Researcher: The target is the addiction module toxin RelE from Sphingomonas: MSRIDWTVPALEDLRAIDRWLHKNATPDVAVSIITRIRARARFLEDFPHGGRPHRDGLRILRVIGTSYLIRYRIVADAVQVLRVHHEREDWFVEP

The starting binder is a nanobody, numbered sequentially along its chain: EVQLVESGGGLVQAGGSLRLSCVASGIGANVDDMAWYRQPPGNERDWVATIADDIIEYADSVKGRFTVSRDNAKNTLYLQMNSLEPEDTATYYCWDYDKEIWGQGTLVTVSS

The two are predicted to dock like this:
């Protein structure tokens, strides 16, 4: 079972998603989406290779039932969540 | 709708080889982004290898001994297993990253 480490940029992504959903949808939708994203990240505790590989040693995991993606990497015995973004957005995570 | 069916398992002596196949069938079936897992008796399912786009990855325990490949024309994923050890004894499963489905598994038993 791998530990899940959230980077500062990933946590800021969650806050930005939450703000956007409160403005453009409803508080109930915002809670639902954030809850699904956090639950999907916990899936990686048992299945760190559950996201498909991406360039530069990164991995991408779809958040089932949403249009959001989790970008992460595996470092030693932990999963490091790097970014969370909408699937239609450009890929812009910086090292 | 899409089904994955593994085959090629069996009993083999240590040091031997086997080739496993995983055939994807049904409407929309493909083997574009796939993985192999294995479940040793009484244990959890462990990741073995991934092939997605032009990226291939292996678990440390099988590097140099196992080779994953695919034939897109046949919708078939392969795992060539060489230099087999008793620790490789497990039920082997294929996994589709996009559809998030498992095959039924094929048993590999490696005797000493």
């Amino acid at each position: 079972m791998s530990r899940i480490d959230w980077t500062v940029p990933a946590l800021e992504d969650l806050r930005a998603i939450d703000r956007w959903l409160h403005k453009n949808a409803t508080p109930d939708v915002a809670v639902s989406i954030i809850t699904r994203i956090r639950a999907r990240a916990r899936f990686l505790e048992d299945f760190p290779h559950g996201g498909r590989p991406h360039r530069d040693g990164l991995r991408i995991l779809r958040v089932i039932g949403t249009s959001y993606l989790i970008r992460y990497r595996i470092v030693a015995d932990a999963v490091q969540v790097l970014r969370v973004h909408h699937e239609r957005e450009d890929w812009f995570v910086e090292p | 709708e899409v089904q994955l069916v593994e085959s090629g398992g069996g009993l083999v002596q240590a040091g031997g080889s086997l080739r496993l196949s995983c055939v994807a069938s049904g409407i929309g079936a493909n083997v574009d982004d796939m993985a192999w897992y294995r479940q040793p008796p009484g244990n959890e399912r462990d990741w073995v290898a991934t092939i997605a786009d032009d990226i291939i990855e292996y678990a440390d325990s099988v590097k140099g001994r196992f080779t994953v490949s695919r034939d897109n024309a046949k919708n078939t994923l392969y795992l060539q297993m060489n230099s087999l050890e008793p620790e490789d004894t497990a039920t082997y499963y294929c996994w589709d990253y996009d559809k998030e489905i498992w095959g039924q598994g094929t048993l590999v038993t490696v005797s000493s």

Where do they meet?

Modeller: On a patch combining the target's helical R40 and F43, loop residues F47, H49 to G51 and I64, and strand residues R52 to R55, R59, L61 and R62. The binder's CDR2 lies against target P53, while CDR3 reaches target H49 to R52, R40 and I64. Every structure and change in binding here is computed, not measured.

Researcher: Is the E57F/E100V variant going to bind the target worse?

Modeller: Yes, far worse, by prediction. Binder E57 in CDR2 and E100 in CDR3 form salt bridges with target R59 and R40. Neither hydrophobic replacement can pair with arginine, which may explain why no reliable pose emerges.

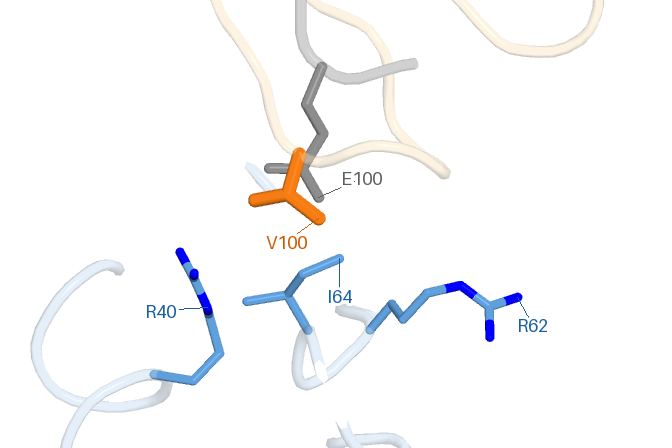
E100V near target R40, R62 and I64, with the old side chain gray, the new orange and target residues blue. Here and below, any dashes link polar atoms that lie close in one sampled model; a bond that most other predictions lack is treated as absent in the text.

Researcher: Predict the consequence of A52V/Y97P for target engagement.

Modeller: Probably much weaker engagement, with no dependable pose. Binder A52 rests on target P53, while Y97 covers target G50 to R52 and hydrogen-bonds to the H49 backbone. Valine may crowd the first contact, and proline loses the hydroxyl and constrains CDR3.

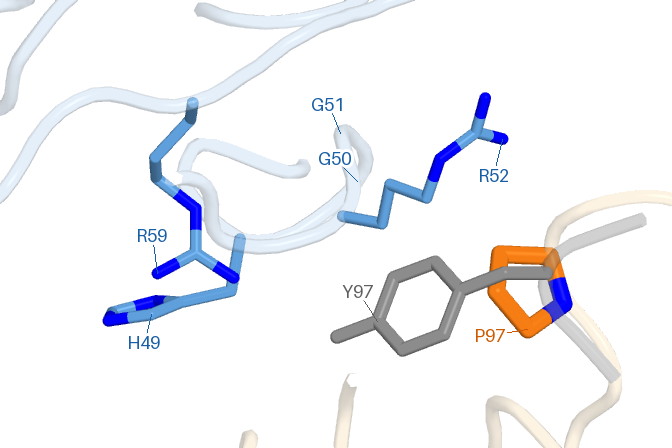
Y97P laid onto the parent's pose, near target H49 to R52 and R59.

Researcher: Would you keep the D33E/T50V variant or drop it?

Modeller: Drop it; predicted binding suffers badly. In CDR1, E33 gains a salt bridge with target R52, which D33 only grazes. V50 touches target P53 as threonine does, though binder E57 loses that contact. These contacts hardly explain so large a decline.

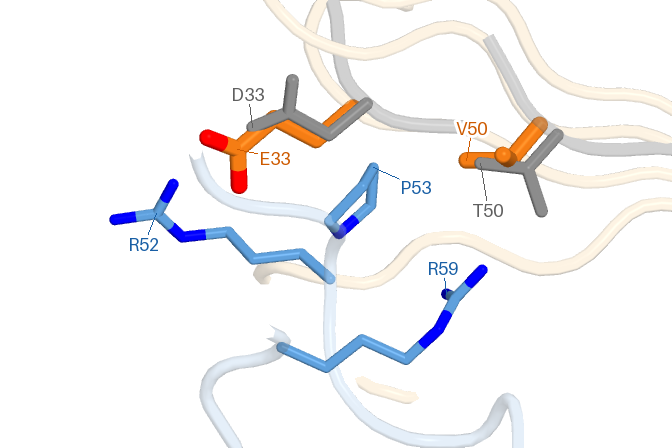
D33E/T50V near target R52, P53 and R59.

Researcher: Is I55V/D98N going to bind worse?

Modeller: Yes, it is predicted to. The shorter V55 keeps target P53 but no longer reaches H54. N98, like the aspartate, only brushes target R62, and now R52 too. Binder D33 gains packing on target R52 while E57 leaves P53. Lost reach or lost charge could be responsible.

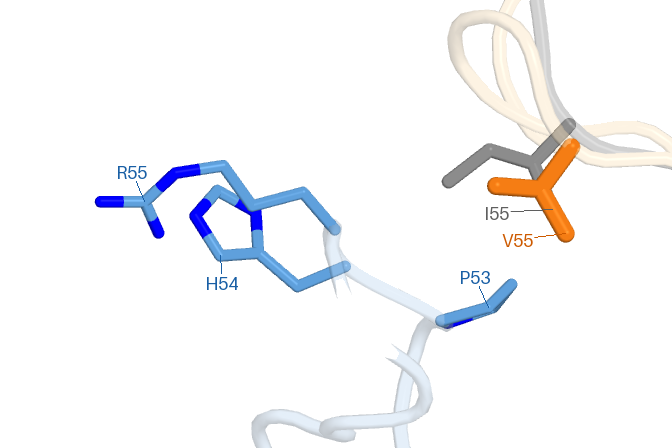
I55V near target P53, H54 and R55.

Researcher: What would T50N/D98F do to engagement?

Modeller: Probably strengthen it, so this becomes the parent sequence. N50 retains target P53 and adds a hydrogen bond to R59, while F98 lies against target R62, which the aspartate scarcely reaches. Either gain might outweigh binder E57 slipping off target P53.

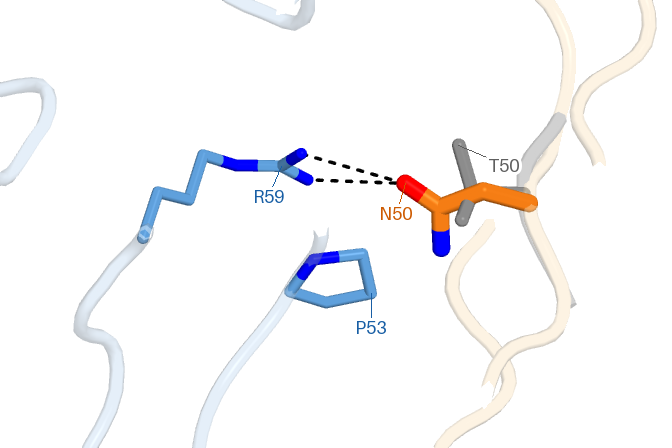
T50N near target P53 and R59.

Researcher: Would you keep I55E/Y97H or drop it?

Modeller: Drop it; predicted binding suffers severely, and the pose becomes uncertain. Glutamate puts a charge where I55 lies on target P53 and H54. Histidine may be unable to reproduce tyrosine's hydrogen bond to the target H49 backbone.

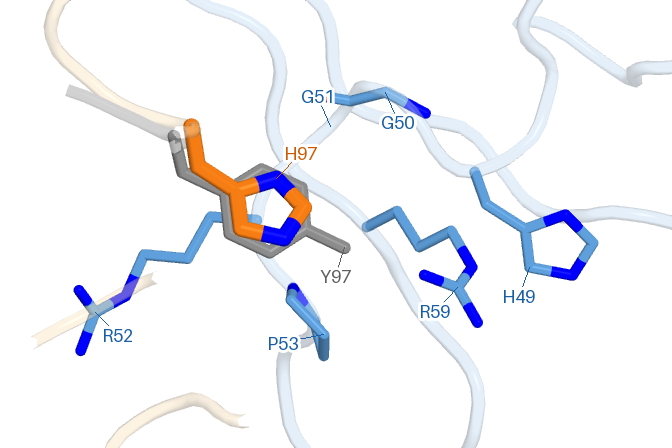
Y97H near target H49 to P53 and R59.

Researcher: Is D53E/F98Y going to bind worse?

Modeller: No, about equally in the prediction, so the parent sequence stays. Y98 still rests on target R62 and adds a backbone hydrogen bond to it. But E53 in CDR2 loses the aspartate's salt bridge with target R52, as does binder D33. Gain and loss may cancel.

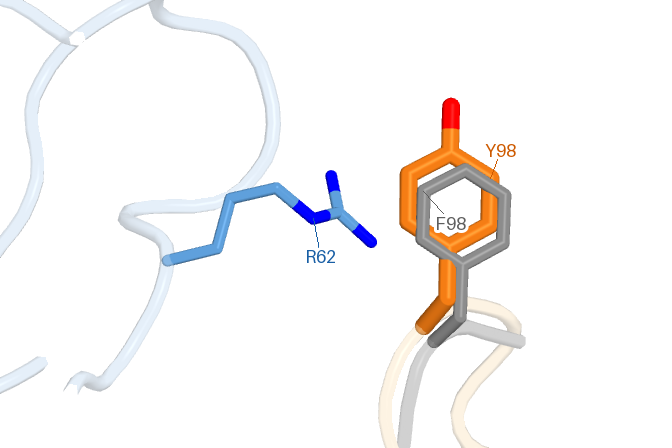
F98Y beside target R62.

Researcher: Predict the consequence of N50R/Y97V.

Modeller: Probably far weaker engagement, without a credible pose. Arginine replaces the hydrogen-bond partner of target R59 with a like charge, plausibly repelling it. Valine gives up both tyrosine's spread across target G50 to P53 and its hydrogen bond.

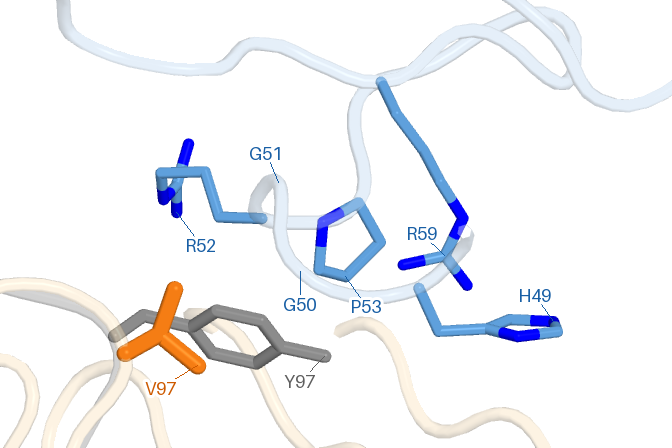
Y97V laid onto the parent's pose, near target H49 to P53 and R59.

Researcher: Keep or drop D33N/I55P?

Modeller: Drop it; modelled binding falls sharply. Neither new residue holds a lasting contact, so D33's salt bridge with target R52 and I55's packing on P53 and H54 disappear. Binder D53 also loses its bridge. New packing by binder D54 on target R55 and F98 on R52 apparently cannot compensate.

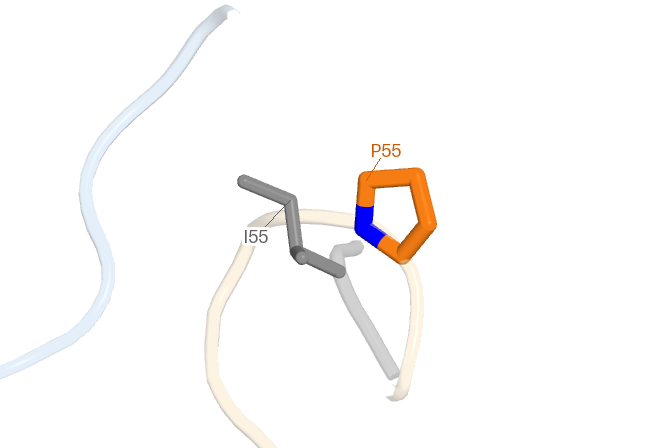
I55P with the old binder laid onto the new pose, and no target residue close enough to draw.

Researcher: Is Y97T/E100Q going to bind worse?

Modeller: No, better, by prediction, making it the parent sequence. T97 covers less than tyrosine, just target G51 and R52. Q100 trades the salt bridge with target R40 for a hydrogen bond, keeps I64, and adds L61 and a bond to the R62 backbone. Its amide can both donate and accept hydrogen bonds, which may suit this spot. Binder N50 switches from target R59 to the H49 backbone, and framework Y37 and R45 meet target F47.

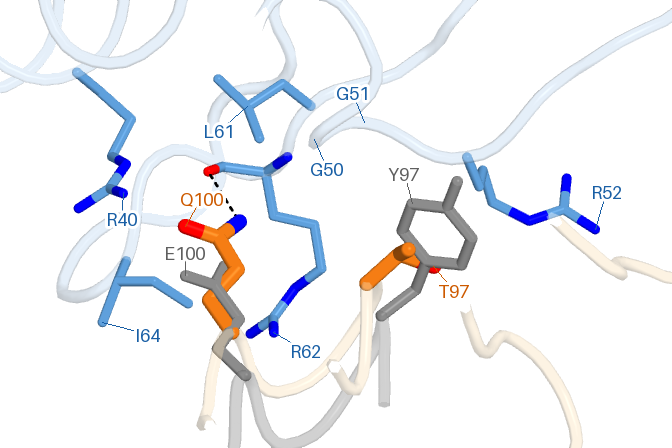
Y97T/E100Q near target R40, G50 to R52, L61, R62 and I64.

Researcher: What consequence do you expect from D33E/F98W?

Modeller: Probably weaker engagement. E33 preserves the salt bridge with target R52, and W98 preserves phenylalanine's R62 contacts while adding L69. Binder N50 and Q100 gain contacts too, so the decline has no evident explanation at the interface.

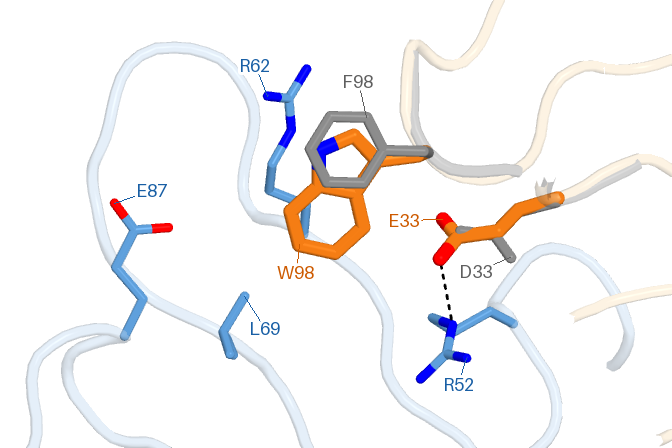
F98W and D33E near target R52, R62, L69 and E87.

Researcher: Would you keep E57L/T97N?

Modeller: Drop it; predicted binding is far poorer, with no trustworthy pose. Leucine cannot maintain E57's salt bridge to target R59, and asparagine may fit target G51 and R52 less well than threonine. Their effects cannot be separated.

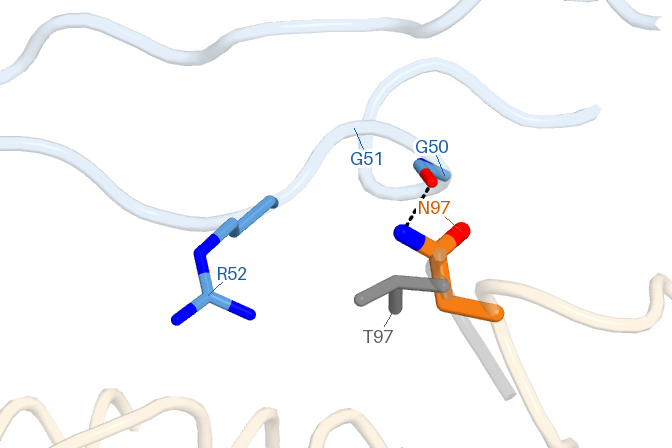
T97N near target G50, G51 and R52.

Researcher: Is I55L/E57D going to bind worse?

Modeller: Yes, in the model. L55 keeps target P53 and H54. D57 keeps the salt bridge with target R59 but loses P53, while binder N50 regains its bond to R59. Side-chain length and branching may matter even when the chemistry is conserved.

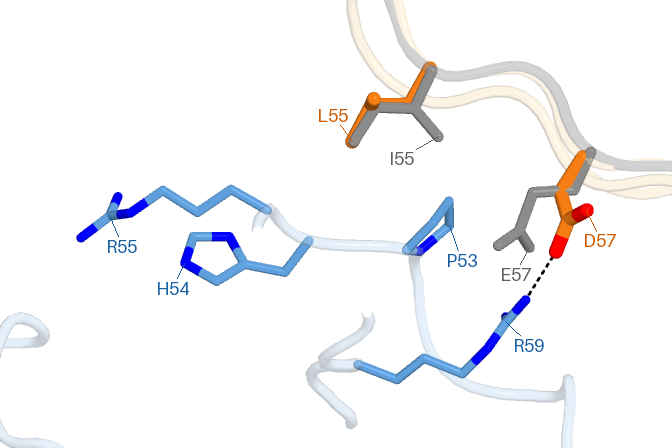
I55L/E57D near target P53 to R55 and R59.

Researcher: Predict the consequence of N50A/A52Y.

Modeller: Probably much weaker engagement, and no settled pose. Alanine removes N50's hydrogen bond to the target H49 backbone. Tyrosine may be too bulky where binder A52 tucks against target R52 and P53.

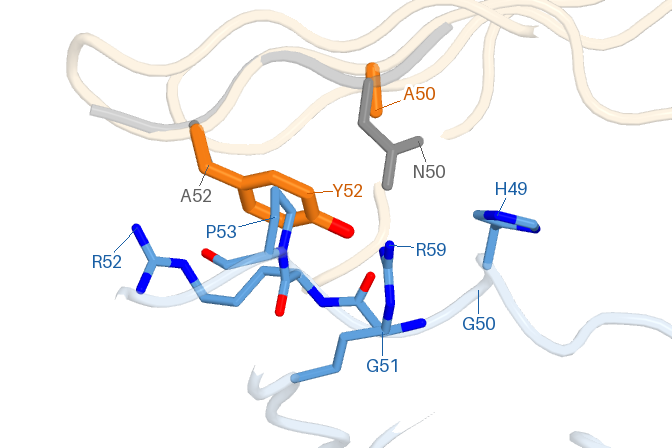
A52Y and N50A laid onto the parent's pose, near target H49 to P53 and R59.

Researcher: Would you keep D33N/A52S or drop it?

Modeller: Drop it; computed binding suffers greatly. N33 loses the salt bridge and only skims target R52. Binder S52 retains target P53 but also lets go of R52. Loosening the hold on that arginine from both positions is a plausible cause.

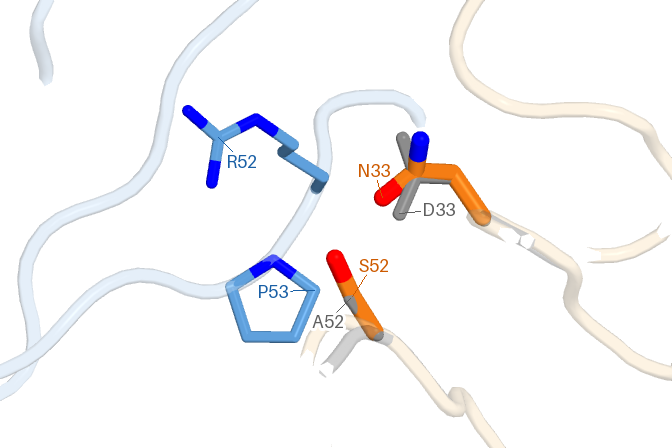
A52S and D33N near target R52 and P53.

Researcher: Is D33S/F98D going to bind worse?

Modeller: No, it is predicted to bind better and becomes the parent sequence. S33 touches target R52 without a salt bridge, but the restored D98 supplies one, giving up phenylalanine's R62 contacts. The arginine may simply be better served from CDR3. Binder W95 and T97 gain packing on target G50, although T97 leaves R52, and N50 and E57 leave P53.

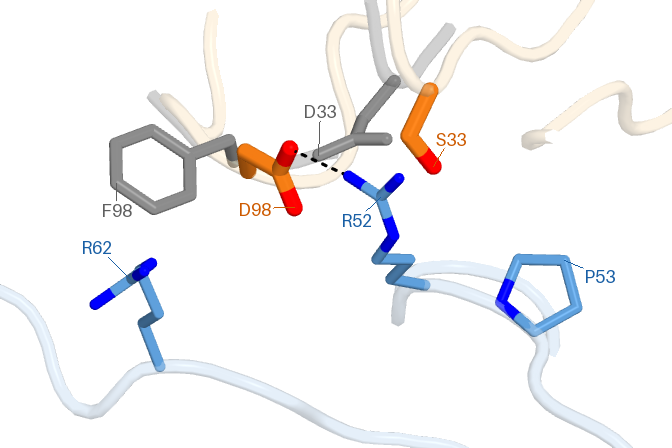
F98D and D33S near target R52, P53 and R62.

Researcher: What would T97M/Q100D do to engagement?

Modeller: Probably weaken it greatly. M97 shifts from target G50 toward R52. D100 forms a salt bridge with target R40 and keeps I64, but loses L61 and the R62 backbone. Binder Y37 and W95 also lose hydrogen bonds to the target G50 backbone. Charge pairing seems a poor exchange for that network.

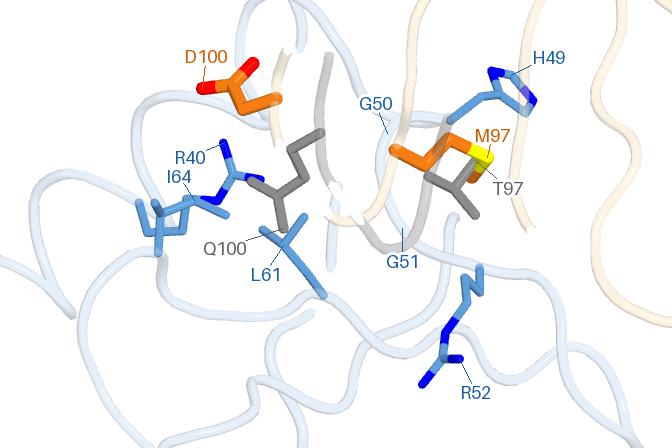
Q100D and T97M near target R40, H49 to R52, L61 and I64.

Researcher: Keep or drop A52W/Q100L?

Modeller: Drop it; predicted binding suffers heavily. W52 spreads beyond target P53 onto G51 and R52, and the pose shifts, perhaps to accommodate the ring. L100 touches only target F43, forfeiting glutamine's hydrogen bonds. Binder S33, Y37 and I55 lose contacts as well.

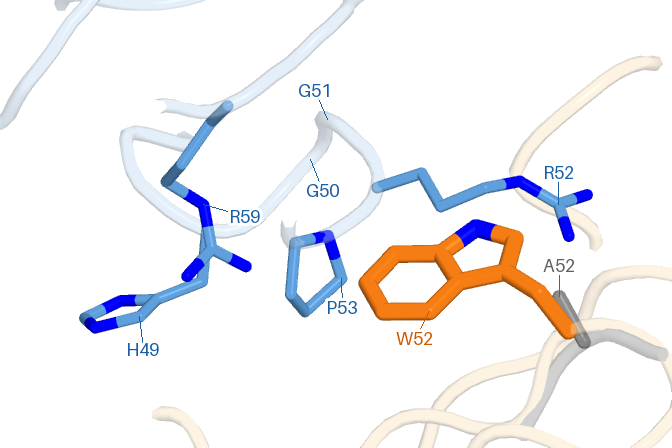
A52W with the old binder laid onto the new pose, near target H49 to P53 and R59.

Researcher: Is S33D/T97N going to bind worse?

Modeller: Yes, far worse, by prediction. D33 hardly meets target R52, and binder D53 loses its salt bridge there, perhaps because acids crowd together. N97 moves from target G50 and G51 to R52. Binder W95 loses packing on target G50, and Y37 takes over N50's bond to the H49 backbone.

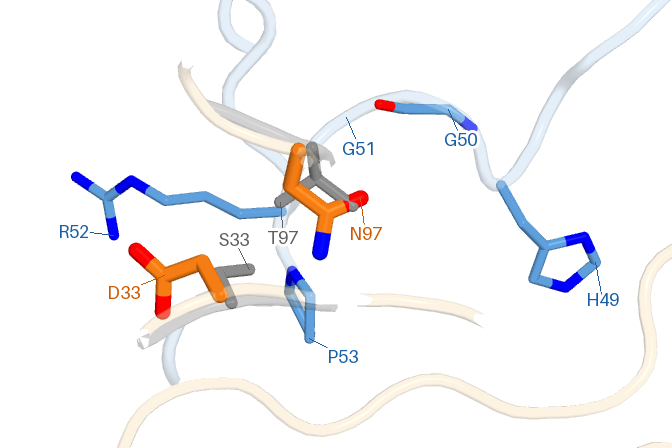
T97N and S33D near target H49 to P53.

Researcher: Which design is best overall?

Modeller: The one carrying D33S/T50N/Y97T/E100Q, with position 98 back at aspartate. It has a confidently modelled interface and is predicted to bind far better than the start: EVQLVESGGGLVQAGGSLRLSCVASGIGANVDSMAWYRQPPGNERDWVANIADDIIEYADSVKGRFTVSRDNAKNTLYLQMNSLEPEDTATYYCWDTDKQIWGQGTLVTVSS

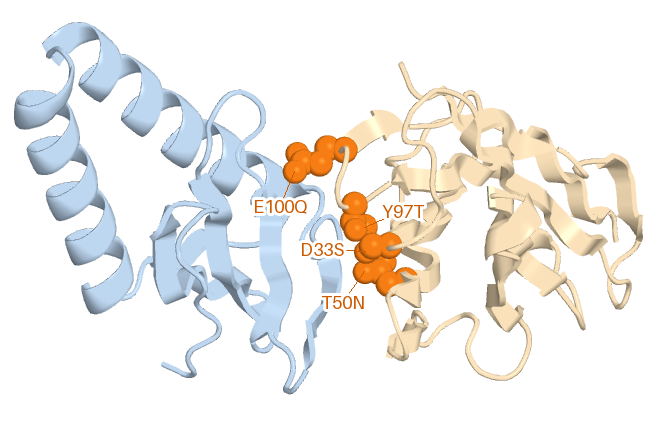
The final complex, target pale blue and binder pale orange, with side chains that differ from the start as orange spheres.

Researcher: What does this target want from a binder?

Modeller: The predictions favor well-placed acids facing its arginines: binder D53 and D98 for target R52, with a small serine at 33, and E57 for target R59. They favor amides that reach the target's backbone: N50 to H49, and Q100 to R62 while also engaging R40, L61 and I64.

For packing, they favor alanine at 52 and isoleucine at 55 against target P53, and threonine at 97 over the target's glycines. The binder's aromatic Y37, W47, W95 and W102 cover target F43, F47, H49 and G50.

They disfavor anything larger than alanine at 52, hydrophobic replacements at 57 or 100, and arginine at 50. An added salt bridge is no guarantee of improvement. Because replacements always come in pairs here, each single-position preference remains an inference.